User: A phenylalanine on one helix of my target, a polyketide cyclase from Vibrionaceae, sits cradled by a nanobody's CDR1 and CDR2, while CDR3 reaches into an aromatic pocket nearby.

Target sequence: MKKMIASAVLGCMMFAGAATAEQLTLEEGQAIVKPFYDLFSLQDTEAQARANMSPDWQSYYSNTSYKNLDDTMKAVVGAFPKMVPDMKWTQDDISVTTENEVVVRGTLTGTPAGDTFFGQPVNGKPFSVMTLDIHTIEDGKVVKTYHIEDWFRGLGQMRPDAK

Starting nanobody: EVQLLESGGGLVQPGGSLRLSCAASGRIDEPLYLAWFRQAPGKERELVSEISIYGDIYYADSVKGRFTISRDNSKNTLYLQMNSLKPEDTAVYYCNALKIYFLDADFYWGQGTLVTVSS

Predicted complex (target, then binder):
């Protein structure tokens, strides 16, 4: 049985940081984040994804700025699938750090349905961009995620004058 | 929220030059692309040039070699230096700021500045 980052059995030991916390396994990390990523291949997994996230989850889109869980899900489940109805995400790598962070690298593909994407004119071609996420896990839940997607490359792929 | 105000448009003869400015207010530092669009009468708004927060630059083929985009982060100001102007460059020029979140975005537009190139 994996034991407990927040365990109070020896209260003083928790002050030593993660030294007494059980290391998250790769299988556990994968299971925690999988329902979230299934949303990006248009699976109906919002309830499962939310169950694996802290109510106070911080979804960082930069080093300093974030959105909350509800706003992030509105984009992921609501708005973005309408803009990119064929979107698909593929996992390229996953690892777990000694600080119980789940690091996921993947590829997001899709074709914008409209004449614009993020307000930019598009050429009807699909994008393919690298994604990288770092999820911090506490008590089996994602409490914080840093995201990056290579939208400079993706927007370049879709410009009207792109080769 | 970012507010954008363009200036520097006007009437110029073919072959002439103009420099457009776009003053930004509020926070524009992440994640932000800055761009110039233009709209000629009866035409769709088109991307002219874009500069990223990392300094990567794009130019539409129709302006490449003639126009130069730049920014001054200390003044929150975007510039477009337009040289060798042609009648087909006549348009309302718009400053645009794009803020990207996780799978979401906000767009901020200025009111536009008119550039007229005629003899």
């Amino acid at each position: 049985m994996k034991k407990m980052i927040a365990s109070a059995v020896l209260g003083c030991m928790m002050f030593a940081g993660a030294a007494t916390a059980e290391q998250l396994t790769l299988e556990e990390g994968q299971a925690i984040v999988k329902p979230f990523y299934d949303l990006f291949s248009l699976q109906d997994t919002e309830a499962q994804a939310r169950a694996n996230m802290s109510p106070d989850w911080q979804s960082y889109y930069s080093n300093t700025s974030y959105k909350n869980l509800d706003d992030t899900m509105k984009a992921v489940v609501g708005a973005f699938p309408k803009m990119v109805p064929d979107m698909k995400w593929t996992q390229d790598d996953i690892s777990v750090t000694t600080e119980n962070e789940v690091v996921v690298r993947g590829t997001l593909t899709g074709t914008p349905a409209g004449d614009t994407f993020f307000g930019q004119p598009v050429n009807g071609k699909p994008f393919s961009v690298m994604t990288l996420d770092i999820h911090t896990i506490e008590d089996g839940k994602v409490v914080k995620t840093y995201h990056i997607e290579d939208w400079f490359r993706g927007l370049g792929q879709m410009r009207p004058d792109a080769k | 929220e970012v507010q954008l105000l363009e200036s520097g448009g006007g009437l110029v003869q073919p072959g002439g030059s103009l420099r457009l400015s776009c003053a930004a207010s509020g926070r524009i530092d992440e994640p932000l692309y800055l761009a110039w669009f233009r709209q000629a009468p009866g035409k769709e708004r088109e991307l002219v040039s874009e500069i990223s927060i990392y300094g990567d630059i794009y130019y539409a083929d129709s302006v490449k070699g003639r126009f130069t985009i730049s920014r001054d982060n200390s003044k929150n100001t975007l510039y477009l230096q337009m040289n060798s102007l042609k009648p087909e460059d006549t348009a309302v020029y718009y400053c645009n700021a794009l803020k990207i979140y996780f799978l979401d975005a906000d767009f901020y537009w200025g009111q536009g500045t008119l550039v007229t190139v005629s003899s």

Advisor: That is target Phe152, numbering sequentially along each chain rather than by an antibody scheme. However plausible they look, all structures and binding effects here are computed, not measured.

User: What happens with Tyr54→Gln and Asp104→Asn? In CDR2, Tyr54 rests on target Phe152; in CDR3, Asp104 touches target Ala75.

Advisor: The pair brings a large predicted loss, leaving no reliable binding pose. Losing the ring, the charge or both could be responsible.

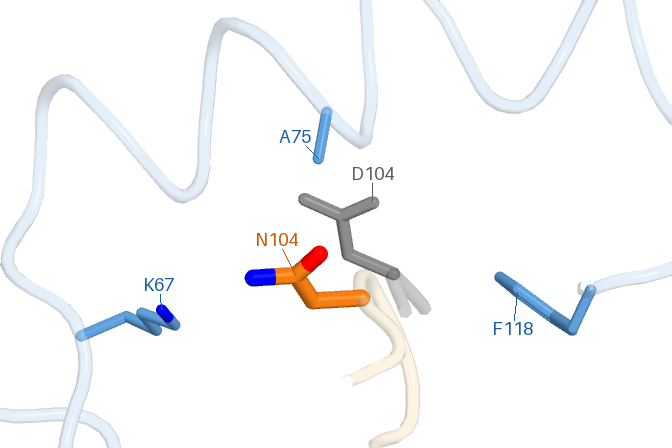
Asp104→Asn near target Lys67, Ala75 and Phe118, with the old side chain gray, the new one orange and target residues blue. Only one of the repeated predictions is pictured each time, with dashes for its possible hydrogen bonds; only those that persist from model to model count as bonds in the text.

User: And Tyr33→Asp with Phe102→Trp? CDR1's Tyr33 touches target Leu155 and Phe152, hydrogen-bonding to the latter's backbone. CDR3's Phe102 fills the pocket formed by target Phe36, Phe40, Thr72, Val76, His147 and Glu149.

Advisor: Predicted affinity falls, and the complex cannot be modelled with confidence. Aspartate may suit that greasy helix poorly, or tryptophan may crowd the pocket.

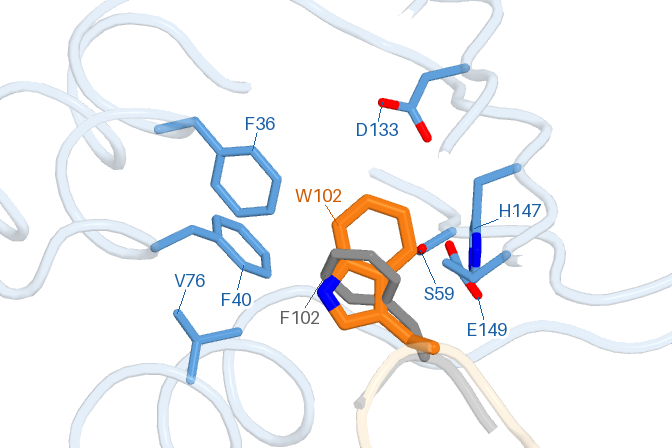
Phe102→Trp among target Phe36, Phe40, Val76, His147 and Glu149.

User: What about Tyr33→Phe, at that same helix contact, with Ile53→Val, a CDR2 position without steady target contact?

Advisor: The calculation favors this pair, which becomes the running best. Phe33 keeps target Leu155 but loses the hydrogen bond, Val53 stays uninvolved, and binder Leu32 now meets target Phe152. The hydroxyl seems dispensable, though neither mutation alone can be credited.

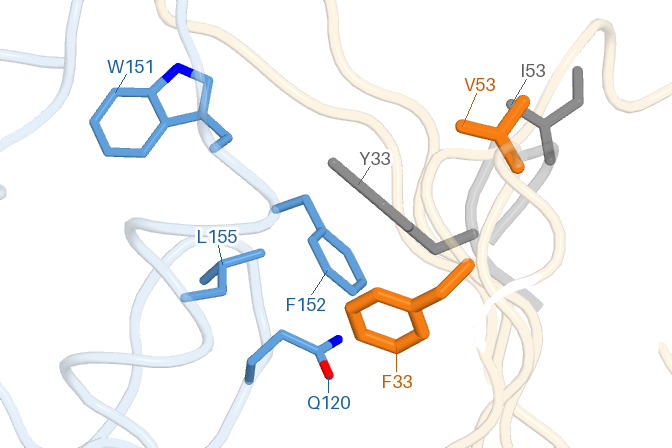
Tyr33→Phe and Ile53→Val, with target Trp151, Phe152 and Leu155.

User: CDR2's Glu50 forms a salt bridge with target Arg159, and CDR3's Phe107 lies on target Phe118 and Gly119. How do Glu50→Arg and Phe107→Tyr fare?

Advisor: Predicted affinity is essentially unchanged, so the running best stays. Arg50 hydrogen-bonds to target Gln120 but sits near Arg159's like charge, while Tyr107 adds a hydrogen bond to Gly119's backbone. Binder Asp56 takes over the salt bridge, perhaps compensating.

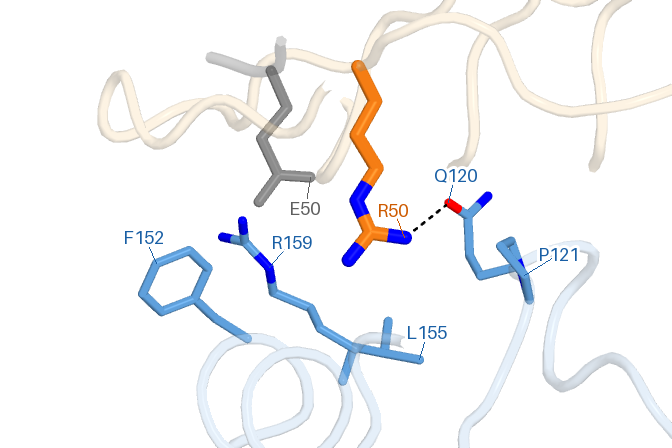
Glu50→Arg near target Gln120 and Arg159.

User: What of Ile100→Lys with Asp104→Trp? These CDR3 residues touch target Phe118 and Trp151, and target Ala75, respectively.

Advisor: They are predicted to weaken binding sharply, and no dependable pose emerges. A charge between aromatic rings and extra bulk beside the helix are both plausible causes.

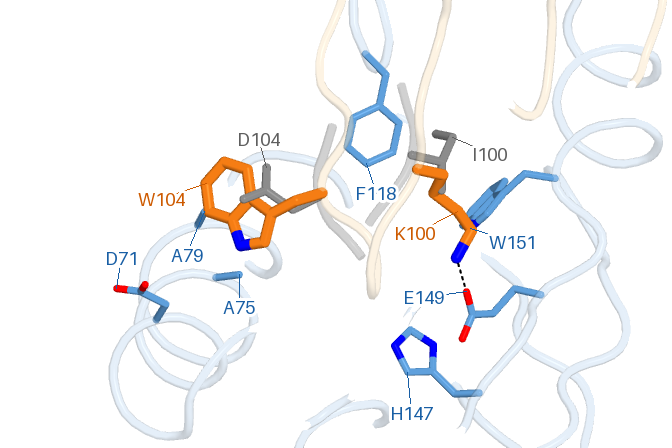
Asp104→Trp and Ile100→Lys, with target Ala75, Phe118 and Trp151.

User: And Tyr58→Arg? This CDR2 tyrosine leans on target Arg159 and hydrogen-bonds to target Asp161.

Advisor: It gives a predicted gain and is carried forward. Arg58 lies on target Phe152, which binder Glu50 now touches and Tyr54 leaves, and framework Trp109 hydrogen-bonds to target Gly119's backbone. Removing the tyrosine may let the interface settle better.

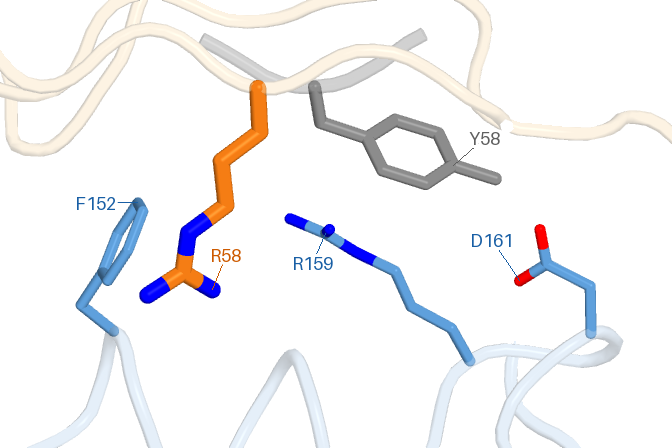
Tyr58→Arg near target Phe152, Arg159 and Asp161.

User: How about Asn96→Phe with Ile100→Asn in CDR3? Asn96 hydrogen-bonds to target Gln120, and Ile100 sits against target Phe118 and Trp151.

Advisor: The calculation strongly disfavors them. Phe96 touches Gln120 without the hydrogen bond, and Asn100 abandons both rings for target Tyr61. Each new side chain probably mismatches its surroundings, but their costs cannot be separated.

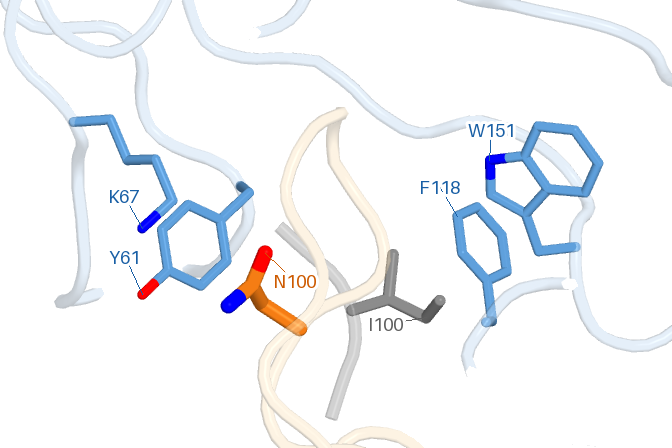
Ile100→Asn with target Tyr61, Phe118 and Trp151.

User: Also in CDR3, Lys99 only grazes target Tyr61, while Tyr101 rests on target Tyr61 and Lys67. What do Lys99→Ile and Tyr101→Thr do?

Advisor: Predicted affinity falls steeply. Ile99 makes no lasting contact, and Thr101 keeps both partners. Framework contacts with target Pro121 and Arg159 disappear, hinting at a shifted fit, but the local contacts do not explain so large a loss.

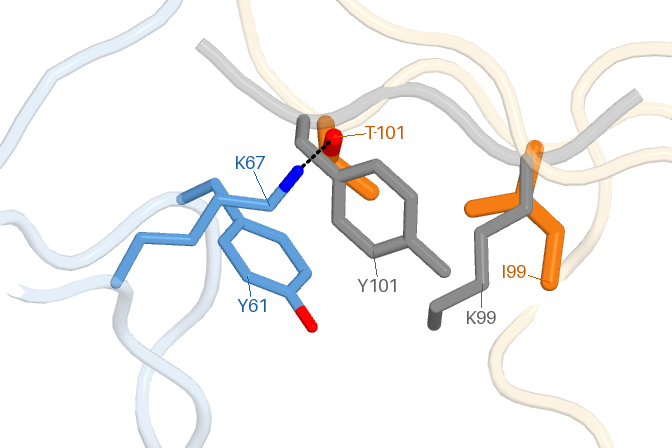
Tyr101→Thr and Lys99→Ile beside target Tyr61 and Lys67.

User: And Phe33→Glu with Leu98→Ser? Phe33 currently touches target Gln120 and Phe152, and CDR3's Leu98 touches target Phe118 and Gln120.

Advisor: The result is a large predicted loss, with no trustworthy placement. Both mutations remove nonpolar surface, probably leaving the target's rings poorly covered.

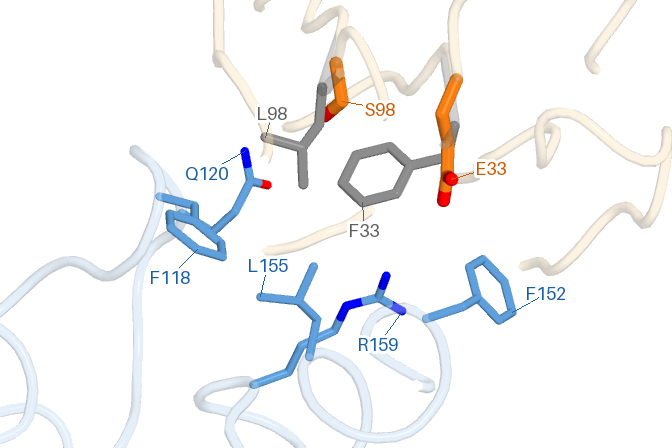
Phe33→Glu and Leu98→Ser laid onto the earlier design's pose, with target Phe118, Gln120 and Phe152.

User: CDR3's Leu103 nestles against target Phe40 and Phe80. What does Leu103→Glu do?

Advisor: It is predicted to weaken binding. Glu103 keeps Phe80 but trades Phe40 for target Ala75 and Val76, and binder Phe102 shifts from target Phe36, Thr72 and Val76 toward Leu108 and Trp151. A carboxylate in this oily spot likely unsettles the loop tip.

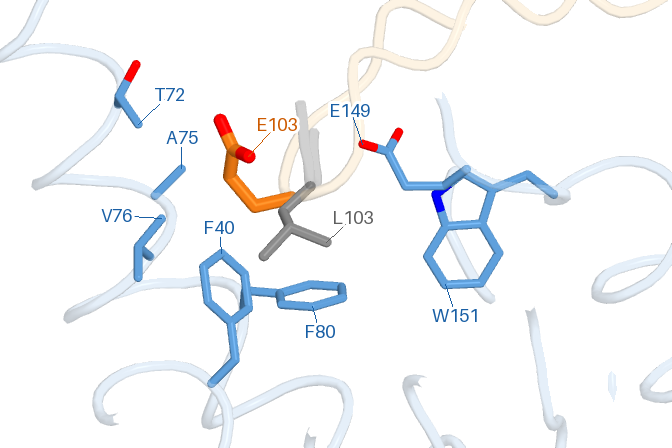
Leu103→Glu among target Phe40, Ala75, Val76 and Phe80.

User: And Leu103→Asp, against those same phenylalanines?

Advisor: Predicted affinity falls heavily, and the pose becomes uncertain. Aspartate carries the same charge on a shorter side chain, presumably with less chance of reaching water.

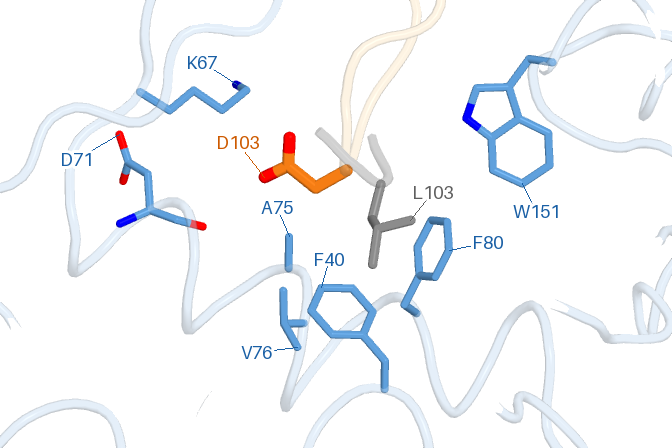
Leu103→Asp with target Phe40, Val76 and Phe80.

User: What about Phe102→Ile with Asp104→Ser? Phe102 occupies the pocket, while Asp104 touches target Ala75 and now forms a salt bridge with target Lys67.

Advisor: This pair is heavily disfavored by the calculation, which finds no convincing pose. Isoleucine may underfill the pocket, and serine cannot form the salt bridge; either could matter.

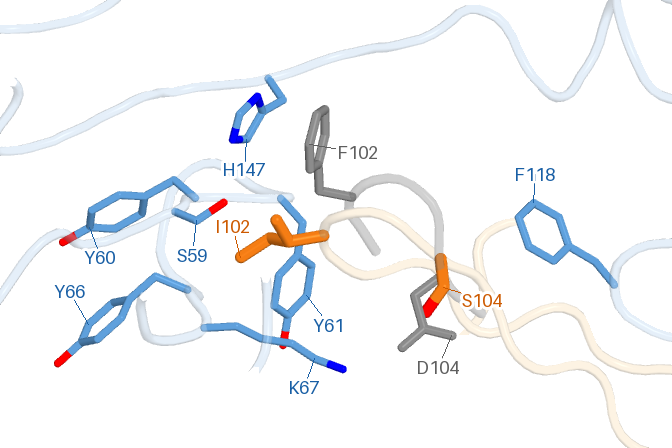
Phe102→Ile and Asp104→Ser laid onto the earlier design's pose, with target Tyr61, Lys67 and His147.

User: Arg58 lies on target Phe152. What does Arg58→Leu change?

Advisor: Predicted binding holds about level, and the running best keeps arginine. Leu58 has no steady target contact, and binder Phe33 slips off Phe152. This suggests the earlier gain owed more to removing tyrosine than to adding arginine.

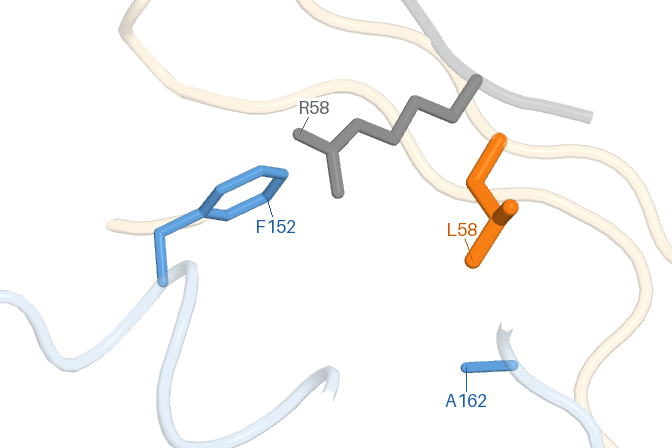
Arg58→Leu near target Phe152 and Ala162.

User: And Tyr54→Glu with Phe107→Ser? Tyr54 now just brushes target Ile148, and Phe107 covers target Phe118 and Gly119.

Advisor: They bring a large predicted gain and become the running best. Glu54 has no steady contact, and Ser107 keeps only Gly119. Binder Arg58 gains a hydrogen bond to target Phe152's backbone and touches Gly156, while framework Phe37 meets target Gln120. Shedding two rings may allow closer seating, though neither mutation is isolated.

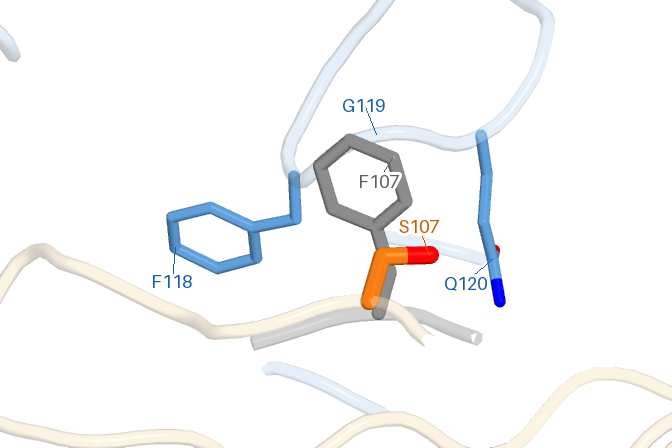
Phe107→Ser beside target Phe118, Gly119 and Gln120.

User: What about Glu30→Gly with Ser52→Gly? CDR1's Glu30 hydrogen-bonds to target Ser62 and Ser65, and CDR2's Ser52 touches target Phe152.

Advisor: Predicted affinity hardly moves, so neither is kept. Gly30 loses the hydrogen bonds and Gly52 only skims Phe152, suggesting that these contacts contribute little.

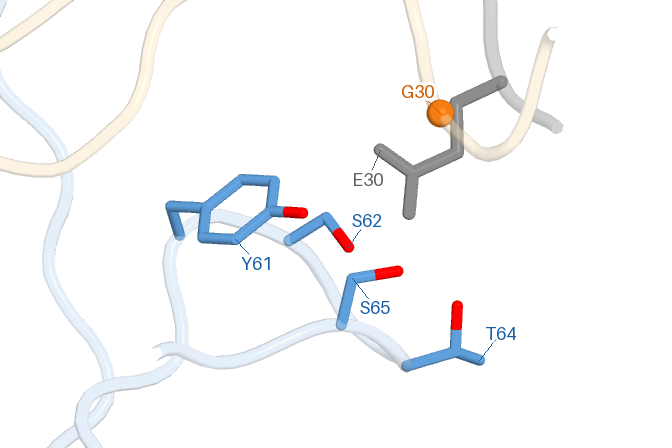
Glu30→Gly near target Ser62 and Ser65.

User: Which design comes out best overall?

Advisor: The one carrying Tyr33→Phe, Ile53→Val, Tyr54→Glu, Tyr58→Arg and Phe107→Ser. Its interface is confidently modelled, with a large predicted gain over the start.

Final nanobody: EVQLLESGGGLVQPGGSLRLSCAASGRIDEPLFLAWFRQAPGKERELVSEISVEGDIRYADSVKGRFTISRDNSKNTLYLQMNSLKPEDTAVYYCNALKIYFLDADSYWGQGTLVTVSS

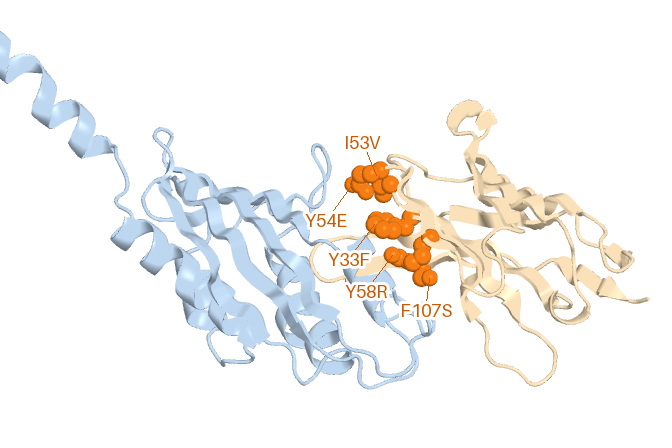
The final complex, with the target pale blue, the binder pale orange and side chains differing from the start as orange spheres.

User: So what does this target want from a binder?

Advisor: The predictions favor a hydrophobic CDR3 tip: Phe102 in the pocket, Leu103 against target Phe40 and Phe80, Ile100 and Leu98 on target Phe118, and Tyr101 against target Tyr61 and Lys67. They also favor keeping binder Asn96, which hydrogen-bonds to target Gln120, the acidic Asp104, and a nonpolar ring at binder position 33 by target Phe152 and Leu155.

Around that core, the calculation prefers arginine or leucine to tyrosine at binder position 58, favors glutamate at 54 together with serine at 107, and tolerates changes at 30, 50 and 52.

The clearest thing to avoid is an acid at binder position 103. Polar replacements at 33, 98 and 100, resizing Phe102, shrinking Tyr101 and replacing Asp104 also accompany predicted losses, but only in paired mutations, so their individual costs remain uncertain.